# A nanobody against a Rhodococcus helix-turn-helix regulator

A surface that mixes charged and oily side chains poses a chemical problem: a binder must cover the hydrophobic groups without stranding charges away from water. The target here, a helix-turn-helix transcriptional regulator from Rhodococcus, offered such a surface to a nanobody. All structures and effects described were predicted by computation and judged at the interface, with nothing measured.

Target sequence: MAANPRLVDTRELAAILGVHRSTILRGRHTHPLYRKGFKLSGNNSPLKWLRADVDKYLAEQRKAAS

Starting nanobody: EVQLVESGGGTVQPGGSLRLSCEVSGTISNIYYMGWDRQAPGKQRELVATIFSGGRKIYADSVKGRFAISRDKDKNTVYLEMNNLKPEDTAVYYCDVLVSLDSGGPPSSSWGQGTQVTVSS

Numbering runs sequentially along each chain, without an antibody scheme. In the starting model, the nanobody's framework and binding loops (CDRs) surrounded target Arg6, while the loops also reached target Phe38, Leu40 and Leu50. Every replacement was made in the nanobody, and each design was compared with the best so far, called the reference.

## The Arg6 pocket and CDR3

The first design combined T50I and D96T. Thr50 had hydrogen-bonded to target Arg6 and lain against it, while Asp96 had formed a salt bridge with it. The prediction flagged a large loss of affinity. No reliable pose emerged, perhaps because the arginine had been deprived of two polar partners at once.

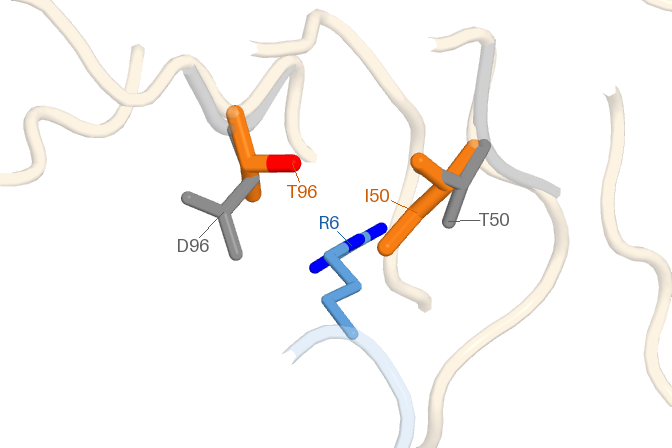
T50I and D96T are overlaid on the earlier pose near Arg6, with old side chains gray, new ones orange and target residues blue. Each close-up shows one of several predicted models, with close polar atoms joined by dashes; a bond that most other predictions lack is treated as absent in the text.

D96Q, G104D and P106R came next. Asp96 had paired with target Arg6, Gly104 had made no lasting contact, and Pro106 had rested on target Leu40 and Ser41. The model rated this a much better binder, and it became the reference.

Gln96 only grazed Arg6, Asp104 had no stable partner, and the backbone hydrogen bonds from nanobody Trp36 and Ala49 to Arg6 disappeared. Arg106 lay along target Lys39, Leu40 and Ser41. Its longer reach may have outweighed repulsion from the lysine, although no single replacement could be credited.

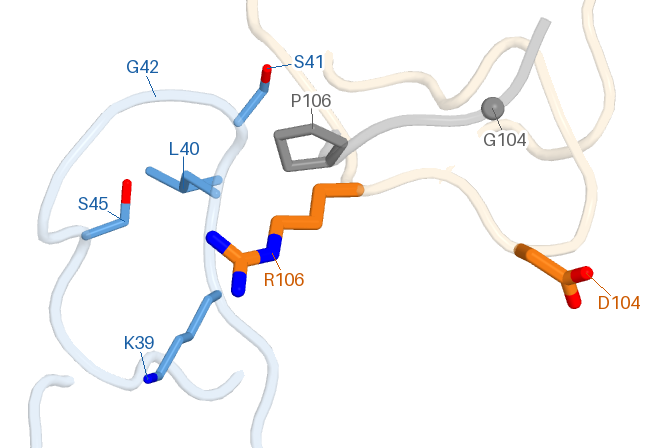
P106R and G104D are shown with target Lys39, Leu40, Ser41, Gly42 and Ser45.

T50E and P107I altered both Thr50, the hydrogen-bond partner of target Arg6, and Pro107, which sat on target Phe38 and shared a backbone hydrogen bond with target Ser41. When they entered the reference, predicted binding weakened greatly. The complex could not be placed with confidence. Glutamate complements arginine in charge, but it may have been too long here, or the loop may have needed proline's rigidity.

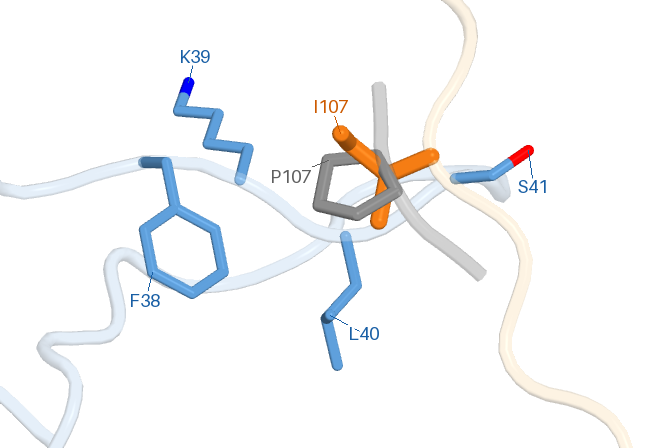
P107I is overlaid on the earlier pose beside target Phe38, Lys39, Leu40 and Ser41.

## CDR1 and the neighboring loops

Another design carried Y32R, Y33F and R106M. Tyr32 had touched target Leu50, and Tyr33 had hydrogen-bonded to target Asn4 while contacting Arg6 and Leu50. Arg106 had covered target Lys39 through Ser41. With these replacements, expected affinity was far lower, and the pose was uncertain. Losing the Tyr33 hydroxyl or bringing a charge toward leucine could have contributed.

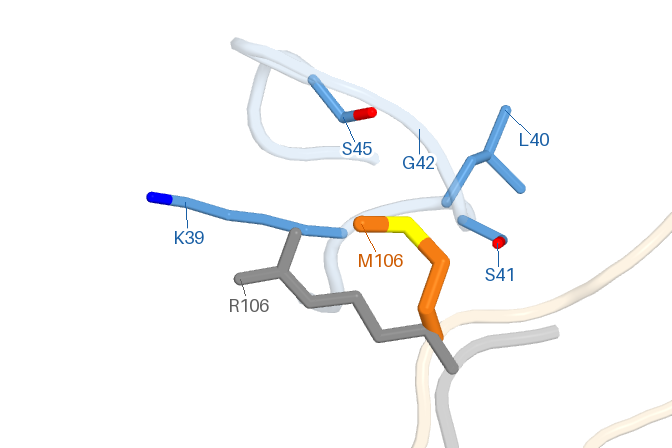
R106M is superimposed on the earlier pose near target Lys39 through Gly42 and Ser45.

Y33P and P107T replaced the tyrosine bonded to target Asn4 and the proline on target Phe38. The computation signaled a steep drop in affinity and gave no dependable pose. Proline at 33 offered neither an aromatic ring nor a hydroxyl, and it may also have distorted CDR1.

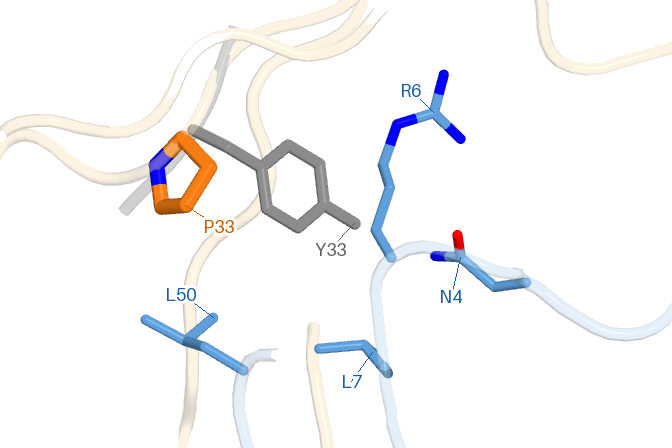
Y33P is overlaid on the earlier pose with target Asn4, Arg6, Leu7 and Leu50.

Y33D, F52W and P107S were tried together. Tyr33 and Phe52 had both contacted target Arg6 and Leu50, with Phe52 also reaching target Ala52, while Pro107 had met target Phe38. This was predicted to be a much poorer binder. Its orientation remained unresolved, possibly because aspartate and serine supplied too little nonpolar surface.

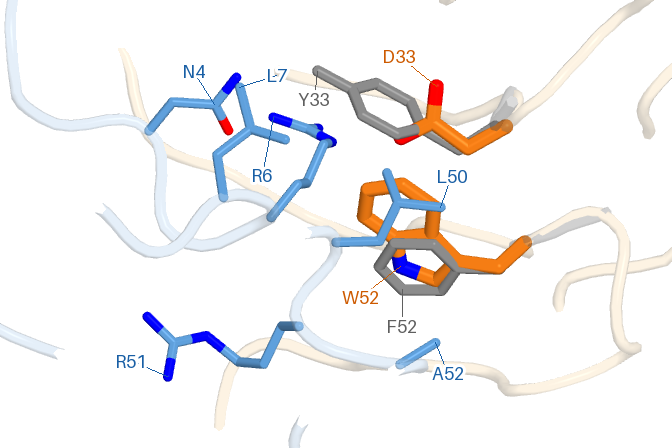
F52W and Y33D are placed on the earlier pose among target Asn4, Arg6, Leu7, Leu50, Arg51 and Ala52.

L101R, R106P and P107V all fell within CDR3. Leu101 had lacked a steady contact, Arg106 had spanned target Lys39 through Ser41, and Pro107 had engaged target Phe38 and Ser41. Introducing the three weakened modelled binding.

Val107 preserved both interactions of the proline, and Arg101 found no lasting partner. Pro106, however, reached only Ser41, and nanobody Leu98 lost target Leu40. Reduced coverage of this target loop was a plausible cause.

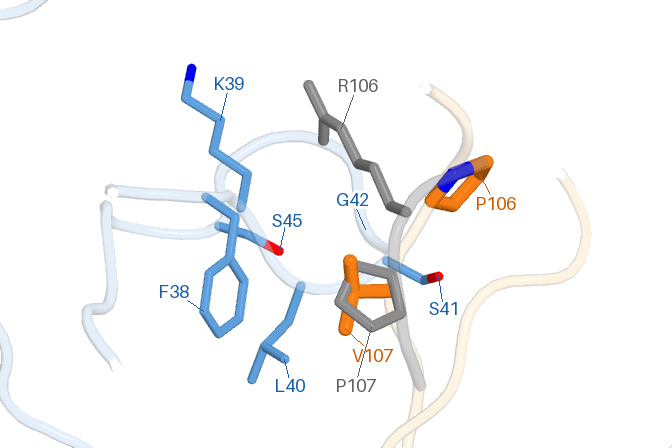
P107V and R106P are shown beside target Phe38 through Gly42 and Ser45.

Y32R, Y33R and I58L changed Tyr32 on target Leu50, Tyr33 on target Asn4, Arg6 and Leu50, and Ile58 on Arg6. Once they were present, computed affinity fell sharply. No convincing pose formed, and two added positive charges near a target arginine may have been to blame.

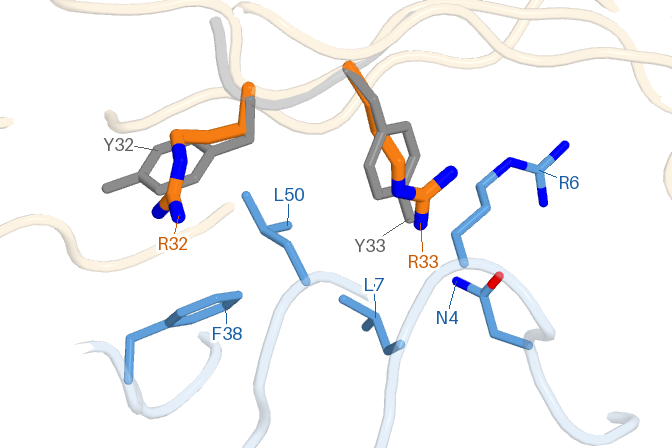
Y33R and Y32R are overlaid on the earlier pose near target Asn4, Arg6, Leu7, Phe38 and Leu50.

## CDR2 and the hydrophobic surface

F52W and P107W enlarged Phe52, which lay among target Arg6, Leu50 and Ala52, and Pro107, which lay on target Phe38. The prediction warned of a major affinity loss and left the pose in doubt. Tryptophan offers a broad nonpolar face, but one or both positions may have lacked room for it.

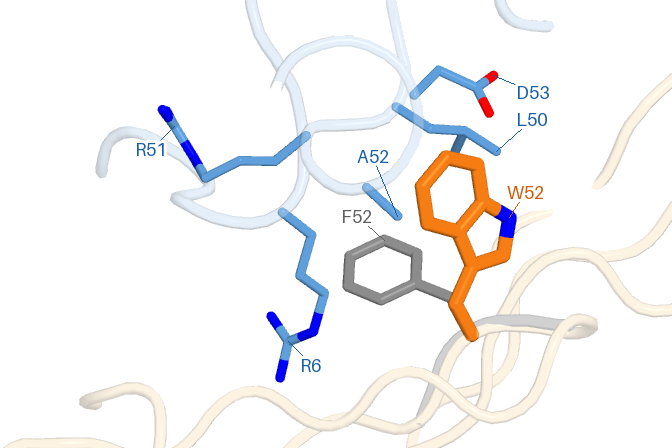
F52W is superimposed on the earlier pose with target Arg6 and Leu50 through Asp53.

Y32N, R56A and S108N followed. Tyr32 had contacted target Leu50, Arg56 had touched target Ala52 and formed a salt bridge with target Asp55, and Ser108 had brushed target Ser41. The model judged this a far worse binder, with no trustworthy pose. Asparagine may have covered the leucine poorly, though the three effects could not be separated.

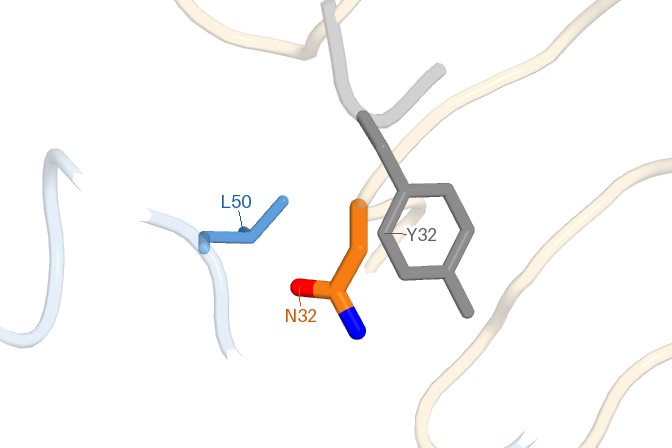
Y32N is shown with target Leu50.

R56G and S109T replaced that same Arg56, with its contacts to target Ala52 and Asp55, and Ser109, which had no persistent contact. When they were introduced, predicted binding improved, and both were carried into the reference.

Gly56 only skimmed Ala52, and Thr109 made no steady contact, so the contacts did not explain the gain. Glycine may have relaxed CDR2. The salt bridge appeared dispensable, which also cautioned against blaming its removal for the preceding result.

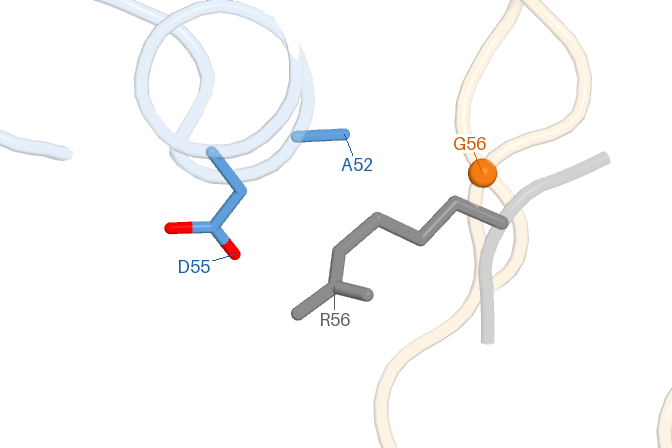
R56G is shown with target Ala52 and Asp55.

Y32K, Y33R and S108R added three positive side chains. In this reference, Tyr32 touched target Phe38 and Leu50, Tyr33 engaged target Asn4 and Arg6, and Ser108 grazed target Ser41. With the replacements in place, expected affinity was much lower. The pose was unreliable, again consistent with a need for aromatic surface in CDR1.

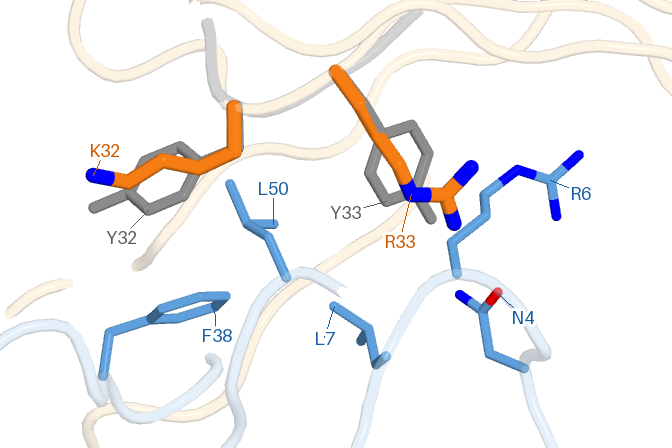
Y33R and Y32K are overlaid on the earlier pose near target Asn4, Arg6, Leu7, Phe38 and Leu50.

## The target loop from Phe38 to Ser41

R106P and P107V returned, now with S108E. Arg106 had covered target Lys39 through Ser41, Pro107 had contacted target Phe38, Leu40 and the Ser41 backbone, and Ser108 had barely reached Ser41. The computation flagged a large decline in affinity.

Val107 kept its predecessor's contacts, and Glu108 remained peripheral. As before, Pro106 touched only Ser41, and nanobody Leu98 lost target Leu40. The repetition implicated the shared pair of replacements, even though it removed a like-charge encounter with Lys39.

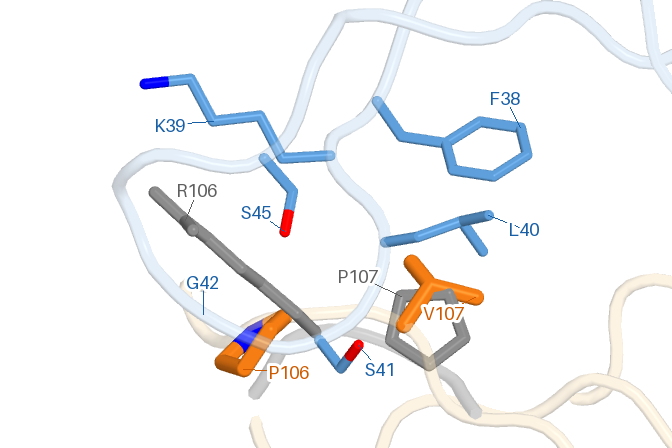
P107V and R106P are drawn against target Phe38 through Gly42 and Ser45.

Y33S and R106L exchanged the tyrosine at target Asn4 and Arg6 and the arginine along target Lys39 through Ser41. The result was predicted to bind far less well, and no pose was credible. Serine kept a hydroxyl but probably lacked tyrosine's reach, while leucine was shorter than the arginine it replaced.

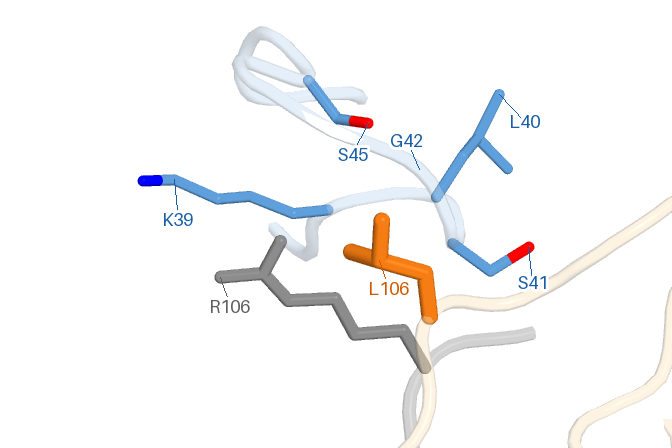
R106L is overlaid on the earlier pose near target Lys39 through Gly42 and Ser45.

S53V and P107Y changed Ser53, which just touched target Leu50, and Pro107, which met target Phe38, Leu40 and Ser41. Adding them to the reference greatly weakened modelled binding. The binding geometry was uncertain, and a bulky ring at 107 may have obstructed the close approach of the two backbones.

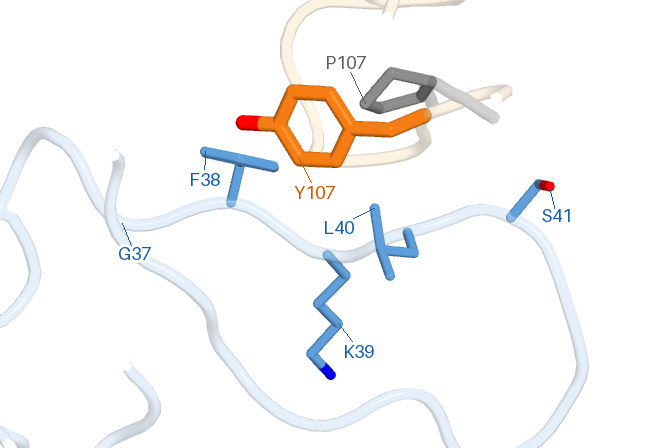
P107Y is superimposed on the earlier pose beside target Gly37 through Ser41.

## The helix at Ala52 and its surroundings

S53R and G54N altered neighbors in CDR2. Ser53 had made only glancing contact with target Leu50, and Gly54 had made none that lasted. Once both were in the sequence, predicted affinity was higher, and this design became the reference.

Arg53 packed against Leu50. Asn54 rested on target Ala52 and hydrogen-bonded both to its backbone and to target Asp53. The pair probably helped by extending the interface onto the helix, although their separate contributions were unknown.

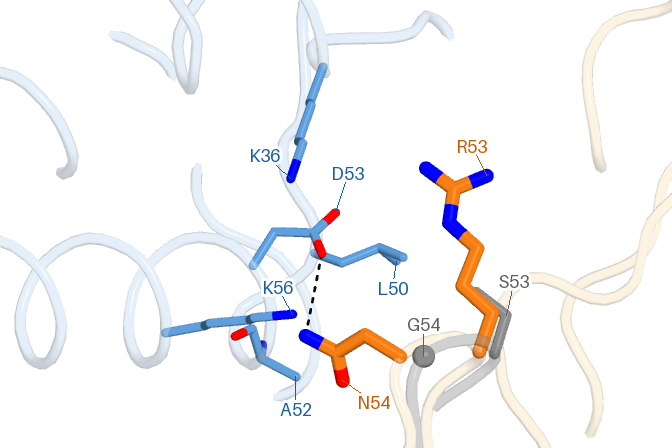
G54N and S53R are shown with target Lys36, Leu50, Ala52, Asp53 and Lys56.

Q96S and R106N shortened Gln96, by now hydrogen-bonded to target Arg6, and Arg106, still lying along target Lys39 through Ser41. The prediction pointed to a heavy loss of affinity.

Ser96 retained the hydrogen bond, but Asn106 only grazed target Lys39 through Gly42. Nanobody Tyr33 lost its bond to target Asn4, nanobody Asn54 lost its bond to target Asp53, and nanobody Ile58 traded target Arg6 for Arg51. These scattered changes suggested that the whole nanobody had shifted.

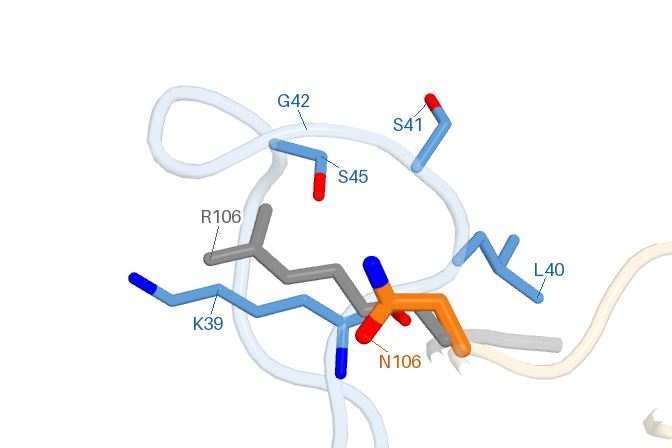
R106N is shown with target Lys39 through Gly42 and Ser45.

T50W and N54S replaced Thr50, bonded to target Arg6, and Asn54, bonded to target Ala52 and Asp53. The model rated this a much weaker binder and settled on no clear pose. Tryptophan may have crowded the arginine, and serine may have been too short to reproduce both hydrogen bonds.

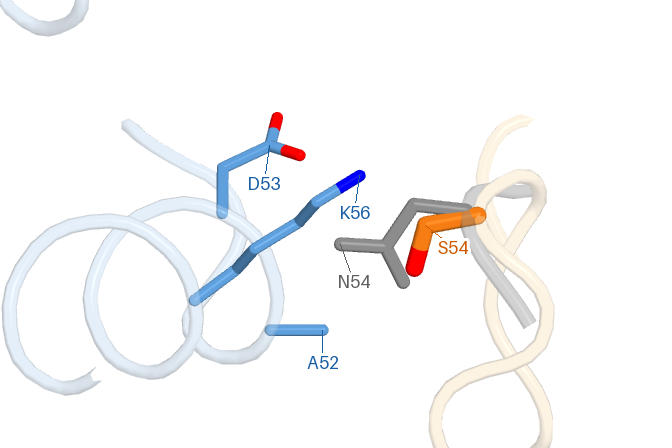
N54S is overlaid on the earlier pose near target Ala52, Asp53 and Lys56.

## The whole interface

The best design carried S53R, G54N, R56G, D96Q, G104D, P106R and S109T. It was predicted to bind far better than the starting nanobody, and its interface was modelled with confidence.

Final nanobody: EVQLVESGGGTVQPGGSLRLSCEVSGTISNIYYMGWDRQAPGKQRELVATIFRNGGKIYADSVKGRFAISRDKDKNTVYLEMNNLKPEDTAVYYCQVLVSLDSDGRPSTSWGQGTQVTVSS

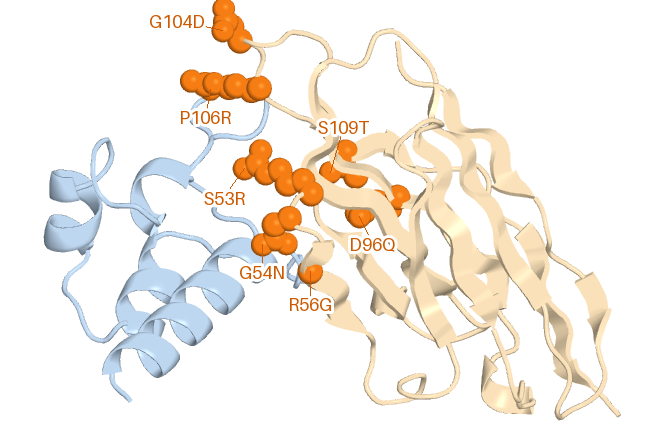
The final complex is shown with the target pale blue, the nanobody pale orange and side chains differing from the start as orange spheres.

Because replacements always came in groups, the preferences at individual positions remained inferences. Around target Arg6, the predictions favored a snug, partly polar pocket. Nanobody Asp37 supplied a salt bridge, Thr50 and Gln96 supplied hydrogen bonds, and Tyr33, Leu47, Phe52 and Ile58 formed the walls, with Tyr33 also bonding to target Asn4.

Over target Phe38, Leu40 and Leu50, they favored nonpolar cover from nanobody Tyr32, Phe52, Leu98 and a compact Pro107, whose backbone paired with target Ser41. Long arginines suited positions 53 and 106, the latter despite target Lys39 nearby. At the target helix, they favored a small hydrogen-bonding amide at nanobody position 54, while position 56 needed no salt bridge.

The predictions argued against replacing either CDR1 tyrosine, especially with a charged residue, changing Thr50, shortening Arg106, or forcing larger rings into positions 52 and 107. Overall, they favored close shape fit and well-placed hydrogen bonds over simply matching opposite charges.